# Substitutions in a nanobody directed at quinol monooxygenase YgiN

The target was quinol monooxygenase YgiN from Rhizorhabdus.

Target sequence: MMGVIARVRIHRDRQADWERIFAERRERVLATEKGTLAYDLLRSQDDPLVYMAVERFTDRDAYLAHRAGSVGHEEMLSCIDGDPDITYLDPVPNCW

Starting nanobody sequence: EVQLQESGGGLVQAGGSLRLSCAASGSISNIDLMGWYRQAPGKQREVVAVIASDGSIYYVDSVKGRFTISRDNAKNTVYLQMNSLKPEDTAVYYCNVEPKSRYGYKEWGKGTLVTVSS

Computed backbone of the complex, before any changes:
């Protein structure tokens, strides 16, 4: 088990595009990637342009397979303002 | 800003071997993923192998045990050793890189043709 939190800032006026594109991607990811256990998008209550993608994978190989399959998503990347902040997480025993 | 050039493609008989190379140049910093993808005529581009900066490796099932990916971080170069080649391996092979700071962002090479004859 490993977790990933991707904090992204979205360009002003692109939030609807970002949310639609993520939803389409989430549907495909969950349908096709057996090792992707969670792929969820949450919006900051403090800044409506800031989002966190909360992701869980069965293991590091599943995460690498997910990243390897991430091609042809230029529209998704065009929504992102600046560089994402990626945090990698280990499970805490008995807390998941 | 980053330029990628594949080399090592060509025509080879079934059962043969080829070694692909891809050197990254330009404004390069903190490359995390380096990968090989291929596109056969009339088909979608598919992953072949990916190697991360921490040494983690992914192969598509159809090439496991036949292909070996490696990288030379000092040269910003990724390699694909292709052994026991089959006609179904015929495709244009593309390399790409993904920096640590640009999650999901990939820079692509121009491709090198591999043709495997029976």
């Amino acid at each position: 088990m490993m977790g990933v939190i991707a904090r992204v800032r979205i360009h002003r006026d692109r939030q609807a595009d970002w949310e639609r594109i993520f939803a389409e991607r989430r549907e495909r990811v969950l349908a096709t990637e057996k090792g992707t256990l969670a792929y969820d998008l949450l919006r900051s209550q403090d800044d409506p342009l800031v989002y966190m993608a909360v992701e869980r994978f069965t293991d590091r190989d599943a995460y690498l397979a997910h990243r390897a399959g991430s091609v042809g998503h230029e529209e998704m990347l065009s929504c992102i303002d600046g560089d994402p902040d990626i945090t990698y997480l280990d499970p805490v025993p008995n807390c998941w | 800003e980053v330029q990628l050039q594949e080399s090592g493609g060509g025509l080879v008989q079934a059962g043969g071997s080829l070694r692909l190379s891809c050197a990254a140049s330009g404004s390069i910093s903190n490359i995390d993923l380096m990968g090989w993808y291929r596109q056969a005529p009339g088909k979608q581009r598919e992953v072949v192998a990916v190697i991360a900066s921490d040494g983690s490796i992914y192969y598509v099932d159809s090439v496991k045990g036949r292909f070996t990916i490696s990288r030379d971080n000092a040269k910003n170069t990724v390699y694909l050793q292709m052994n026991s080649l089959k006609p179904e391996d015929t495709a244009v092979y593309y390399c790409n890189v993904e920096p640590k700071s640009r999650y999901g962002y990939k820079e692509w090479g121009k491709g090198t043709l591999v043709t495997v004859s029976s």

All structures and outcomes described here were computed, and none was measured experimentally.

## The CDR loops around target Arg67

The first design combined Glu98→Leu and Tyr103→Arg in CDR3 (numbered sequentially along the chain), and predicted affinity decreased from the starting baseline. Leu98 lay against target Arg67 and Val71 but could not replace the glutamate's salt bridge to Arg67. In a shifted pose, Arg103 hydrogen-bonded to the backbone of target Gly82, giving up the tyrosine's packing against Tyr63, Arg67 and Ile86.

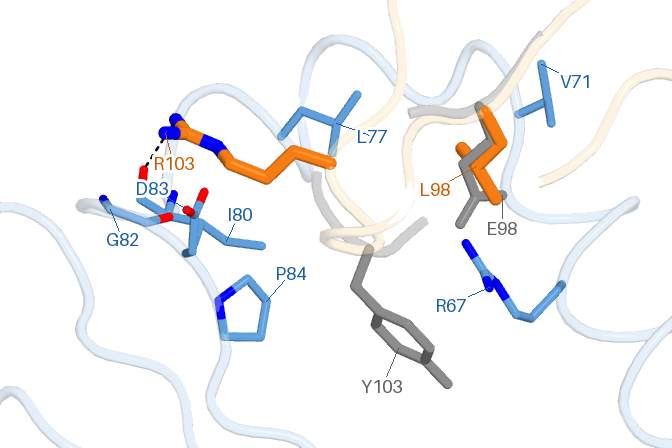
Glu98→Leu and Tyr103→Arg near target Arg67, Val71 and Gly82, with the old binder laid onto the new pose (old side chains gray, new ones orange, target residues blue). These views use one predicted model apiece and draw its polar contacts as dashes; the text counts only contacts that most of the models share.

Leu33→Gly in CDR1 with Asp54→Thr in CDR2 lowered predicted affinity. Glycine had no side chain to cover target Leu64 and Arg67 as leucine had, and neutral threonine could not keep the salt bridge to target Arg60. The pose also moved, and either loss could have contributed.

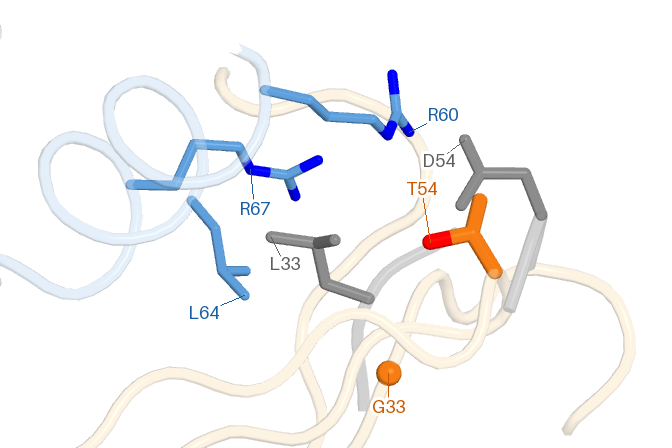
Leu33→Gly and Asp54→Thr beside target Arg60, Leu64 and Arg67.

With Leu33→Ile and Tyr103→Leu, predicted affinity decreased. Ile33 retained target Leu64 and Arg67, while Leu103 still met target Arg67 and Ile86 but no longer reached Tyr63. These modest differences did not clearly explain the result.

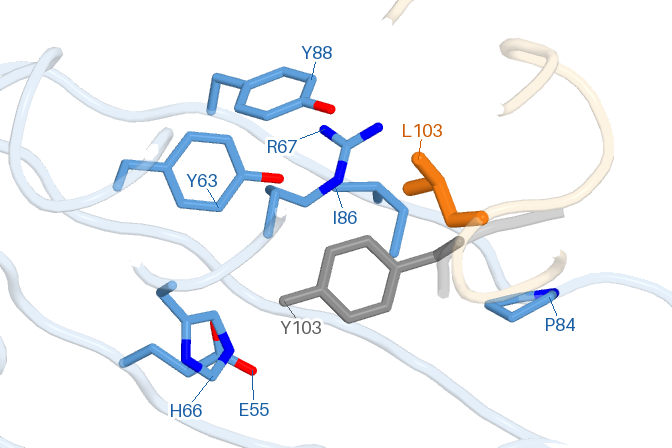
Tyr103→Leu among target Tyr63, Arg67 and Ile86.

Leu33→Val and Tyr58→Trp left predicted affinity about the same, and the starting design remained the baseline. Both positions lost target Leu64, although Val33 kept target Arg67 and Trp58 kept target Ala65 and Ala68. A shift in pose brought binder Ser56 against target Arg60 and Leu64, which may have compensated.

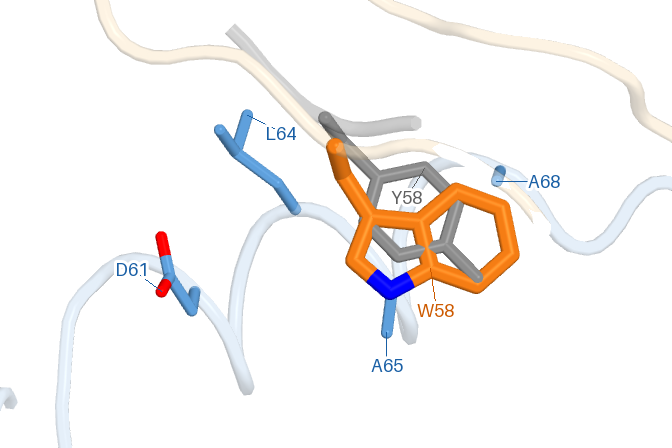
Tyr58→Trp beside target Leu64, Ala65 and Ala68.

Pairing Val50→Asn with Tyr105→Phe produced a large decrease in predicted affinity, and the complex could not be modelled reliably. In the baseline, Val50 rested on target Ala68, whereas Tyr105 only grazed target Leu77. A polar amide may be a poor partner for alanine's methyl group, but its effect was not isolated.

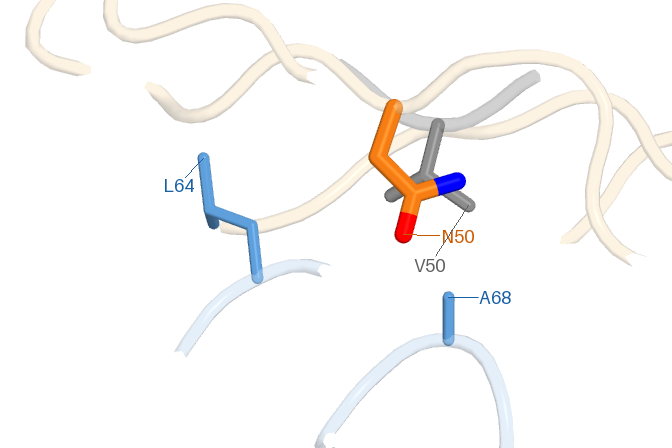
Val50→Asn near target Leu64 and Ala68.

## CDR3 and the helical face of the target

Tyr103→Pro and Tyr105→Met increased predicted affinity, and both were carried into a new baseline. Of the tyrosine's target partners, Tyr63, Arg67 and Ile86, Pro103 kept only Ile86. Met105 settled against target Leu77, which its predecessor had scarcely reached. Proline may have restrained CDR3 in a suitable shape, or the added nonpolar contact may have helped.

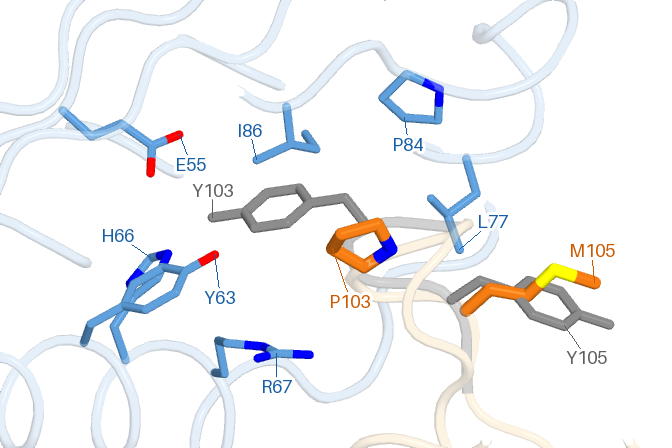
Tyr103→Pro and Tyr105→Met with target Tyr63, Arg67, Leu77 and Ile86.

After Ser56→Ile and Pro99→Arg, predicted affinity increased, and this design became the baseline. Ser56 had by then only brushed target Leu64, whereas isoleucine packed against both Leu64 and Arg60. Arg99 made a backbone hydrogen bond to target Arg67, where proline had no persistent contact. Binder Lys100 also gained packing and a backbone hydrogen bond with target Tyr88, and Pro103 reached target Arg67. Better coverage of the helix and an adjusted CDR3 were both plausible causes.

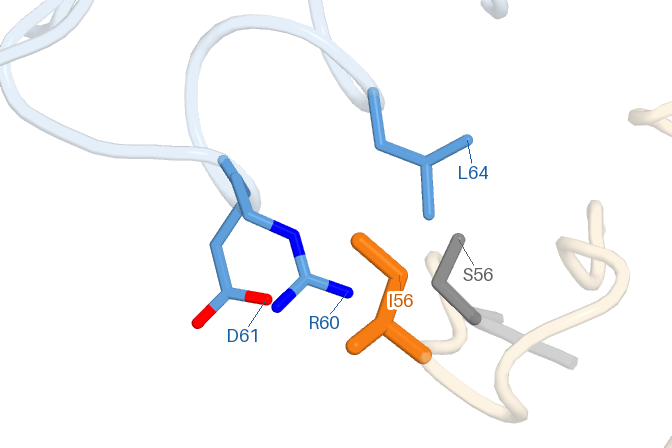
Ser56→Ile beside target Arg60, Asp61 and Leu64.

Leu33→Trp with Glu98→Tyr sharply decreased predicted affinity and yielded no dependable pose. Both original residues had engaged target Arg67, leucine through packing and glutamate through a salt bridge. The bulky rings may have crowded that arginine while depriving it of a charge partner.

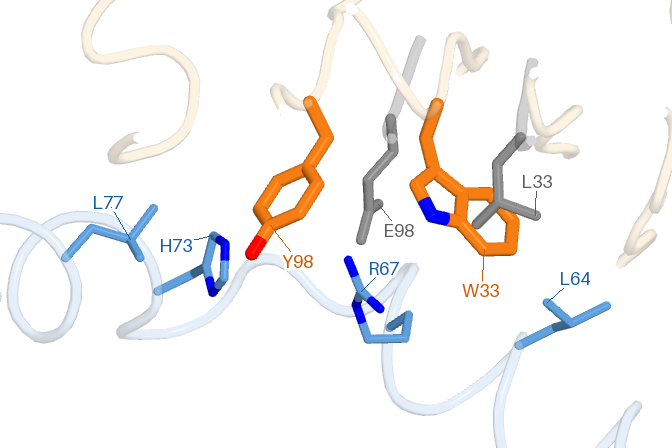
Leu33→Trp and Glu98→Tyr near target Leu64, Arg67 and His73.

For Tyr58→Leu and Glu98→Trp, the decrease in predicted affinity was large. No trustworthy pose emerged, so the new contacts were unknown. The design lacked both the acid that had paired with target Arg67 and the ring that had spanned target Leu64, Ala65 and Ala68.

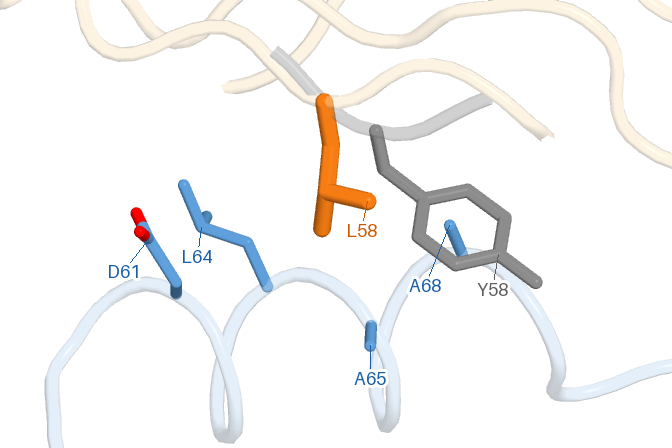
Tyr58→Leu with target Leu64, Ala65 and Ala68.

Ser101→Tyr and Lys106→His made little difference to predicted affinity and were not retained. Tyr101 lay against target Ile86 and Tyr88, where serine had only skimmed Pro84 and Ile86. His106 hydrogen-bonded to target Ser70, replacing the lysine's packing there and its bond to the Arg67 backbone. Binder Asp32 and Arg99 also lost their bonds to that arginine, perhaps offsetting the added packing.

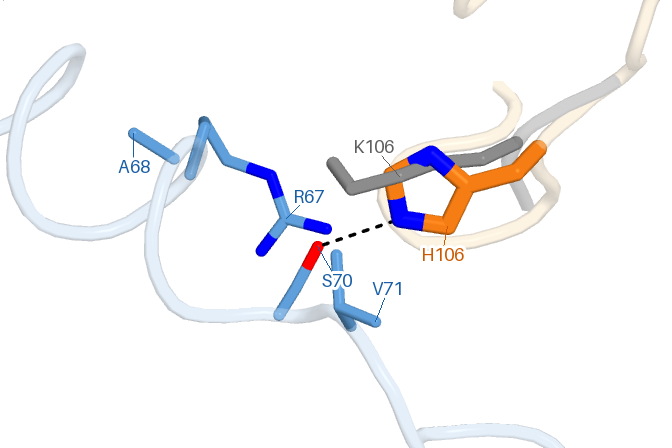
Lys106→His beside target Arg67, Ser70 and Val71.

## Contacts from target Arg60 to His73

The design carrying Asp32→Glu and Ile56→Tyr showed decreased predicted affinity. Glu32 preserved the salt bridge to target Arg67. Tyr56 kept the isoleucine's target partners, Arg60 and Leu64, and added packing against Asp61 and a hydrogen bond to its backbone. However, binder Val50 and Tyr58 lost target Ala68, and Arg99 lost its bond to target Arg67, suggesting that the larger residues fitted at the expense of other contacts.

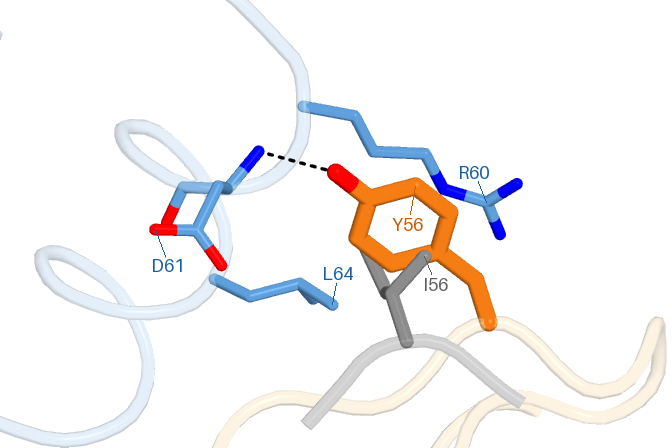
Ile56→Tyr with target Arg60, Asp61 and Leu64.

When Leu33→Glu was combined with Pro99's replacement being changed again, Arg99→Asp, predicted affinity fell steeply. Glu33 still lay against target Leu64 and Arg67 and even formed a salt bridge with the latter. Asp99 lost the backbone hydrogen bond to that arginine, and binder Lys100 and Pro103 lost their packing against target Tyr88 and Arg67, respectively. Burying a carboxylate beside a leucine, or concentrating acids near binder Asp32 and Glu98, may have cost more than the new bridge supplied.

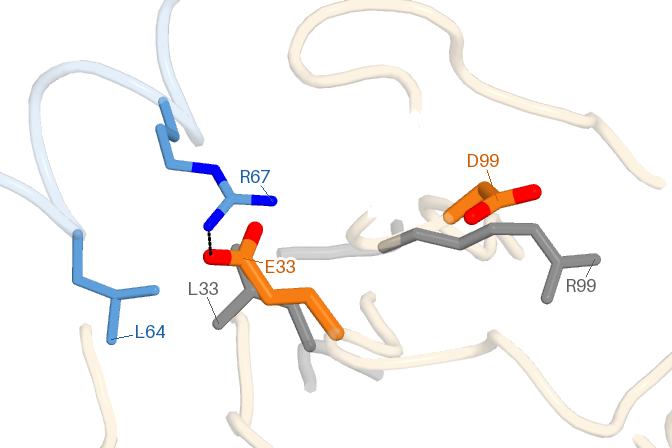
Leu33→Glu and Arg99→Asp near target Leu64 and Arg67.

Val50→Pro and Tyr58→Leu greatly decreased predicted affinity. Pro50 kept target Ala68 but lost Leu64, while Leu58 met target Asp61, Leu64 and Ala65 without reaching Ala68 as tyrosine had. Coverage of this nonpolar patch was probably poorer, and proline may also have disturbed the binder's β-strand.

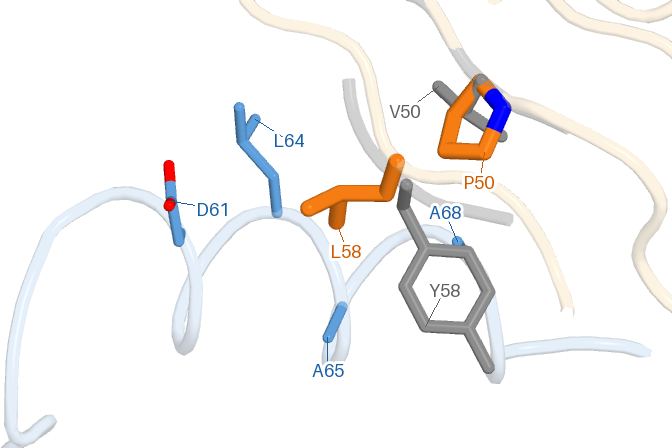
Val50→Pro and Tyr58→Leu beside target Asp61, Leu64, Ala65 and Ala68.

Asp54→Ser together with Gly104→Glu gave a decrease in predicted affinity. Ser54 lost the salt bridge to target Arg60 and found no stable partner. In place of the glycine's backbone hydrogen bond to target His73, Glu104 formed a salt bridge with target Arg25 and hydrogen bonds with Tyr39 and His66, but it also approached target Glu55. That repulsion or the missing Arg60 bridge may have outweighed the gains.

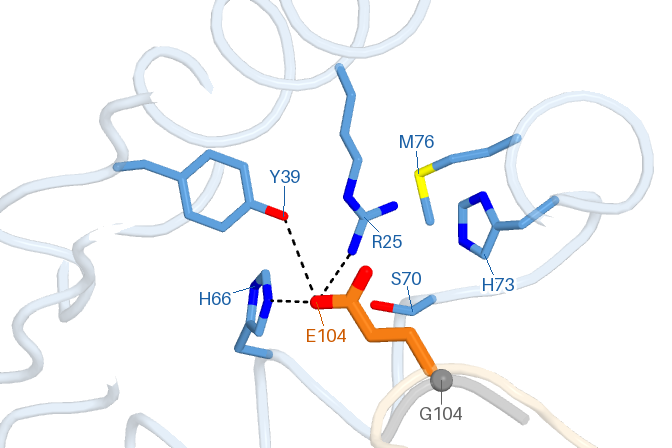
Gly104→Glu among target Arg25, Tyr39, His66 and His73.

## The surfaces around target Leu64 and Leu77

Leu33→Phe and Met105→Tyr raised predicted affinity, and both entered the baseline. Phe33 kept target Leu64 and Arg67 and extended to Tyr63. Tyr105, a return to the starting residue, now reached target Pro84 as well as the methionine's partner, Leu77. Binder Asp32 switched its salt bridge from target Arg67 to Arg60, and Arg99 lost its backbone bond to target Arg67. Broader aromatic packing could explain the gain, though neither substitution was tested alone.

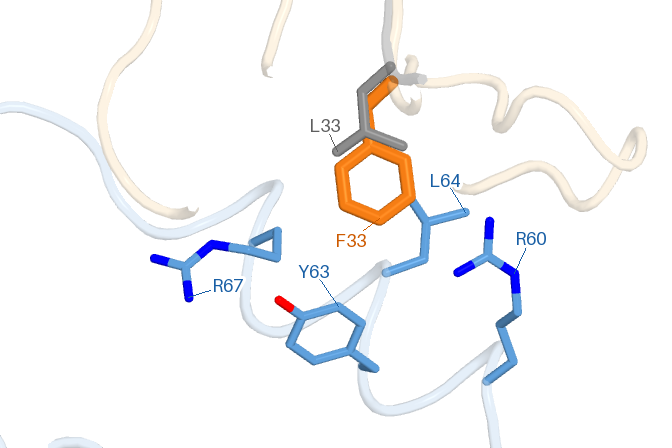
Leu33→Phe with target Arg60, Tyr63, Leu64 and Arg67.

With Ile57→Leu and Tyr58→Ser, predicted affinity declined. Position 57 remained marginal to the interface, while the small Ser58 only grazed target Leu64, where tyrosine had covered Leu64, Ala65 and Ala68. Binder Val47 and Ile56 also lost contacts on this patch, so removal of the ring was the likelier cause.

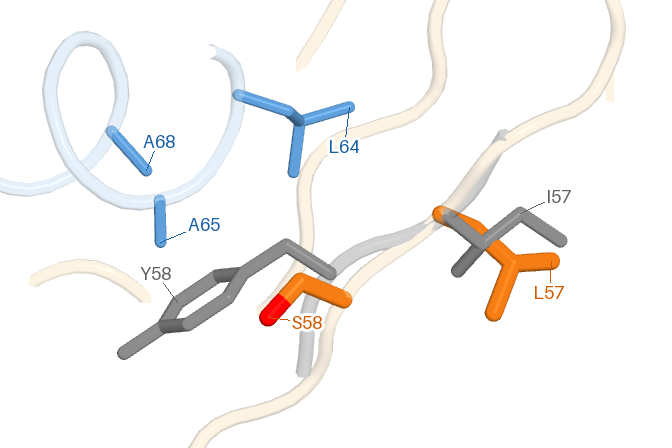
Ile57→Leu and Tyr58→Ser near target Leu64, Ala65 and Ala68.

Val50→Arg and Ile57→Trp led to a large decrease in predicted affinity, with no reliable placement of the binder. Val50 had sat against target Leu64 and Ala68, while Ile57 had hardly contacted Leu64. A long, charged side chain probably fitted the valine's site poorly, although tryptophan may have contributed.

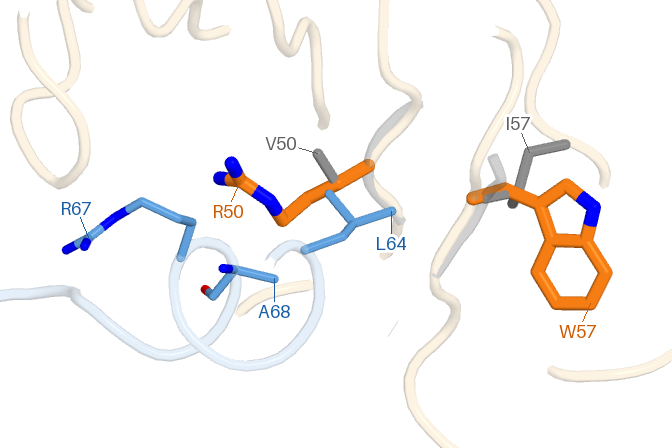
Val50→Arg and Ile57→Trp near target Leu64, Arg67 and Ala68, with the variant laid onto the earlier design's pose.

## The complete interface

The best design overall was the baseline established by Leu33→Phe and Met105→Tyr. It differed from the start by Leu33→Phe, Ser56→Ile, Pro99→Arg and Tyr103→Pro, and it combined a large increase in predicted affinity with a confidently modelled interface.

Final nanobody sequence: EVQLQESGGGLVQAGGSLRLSCAASGSISNIDFMGWYRQAPGKQREVVAVIASDGIIYYVDSVKGRFTISRDNAKNTVYLQMNSLKPEDTAVYYCNVERKSRPGYKEWGKGTLVTVSS

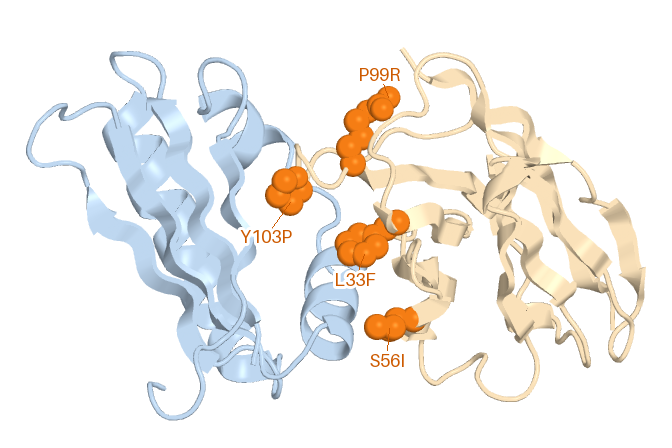
The whole final complex, with the target pale blue, the binder pale orange and side chains that differ from the start as orange spheres.

The predictions favored nonpolar coverage of the target helix at Tyr63, Leu64, Ala65 and Ala68. On the binder, this meant phenylalanine at 33, compact valines at 47 and 50, isoleucine at 56 and an aromatic ring at 58, with framework Tyr37 hydrogen-bonding to the backbone of target Ala68. They also favored acidic partners for the target's arginines: binder Asp32 and Asp54 for Arg60, and binder Glu98 for Arg67. In the preferred CDR3, Pro103 packed against target Arg67 and Ile86 and Tyr105 against target Leu77 and Pro84, while Lys100 engaged target Tyr88 and Arg102 paired with target Asp83.

Because substitutions came in pairs, preferences at individual positions remained inferences. The predictions disfavored designs that removed the acid at binder position 54 or 98, placed a polar residue or proline at 50, lost the ring at 58, or put glycine, glutamate or tryptophan at 33. New salt bridges and hydrogen bonds brought no predicted gain in the designs with Glu33, Tyr56 or Glu104, each of which gave up established packing elsewhere.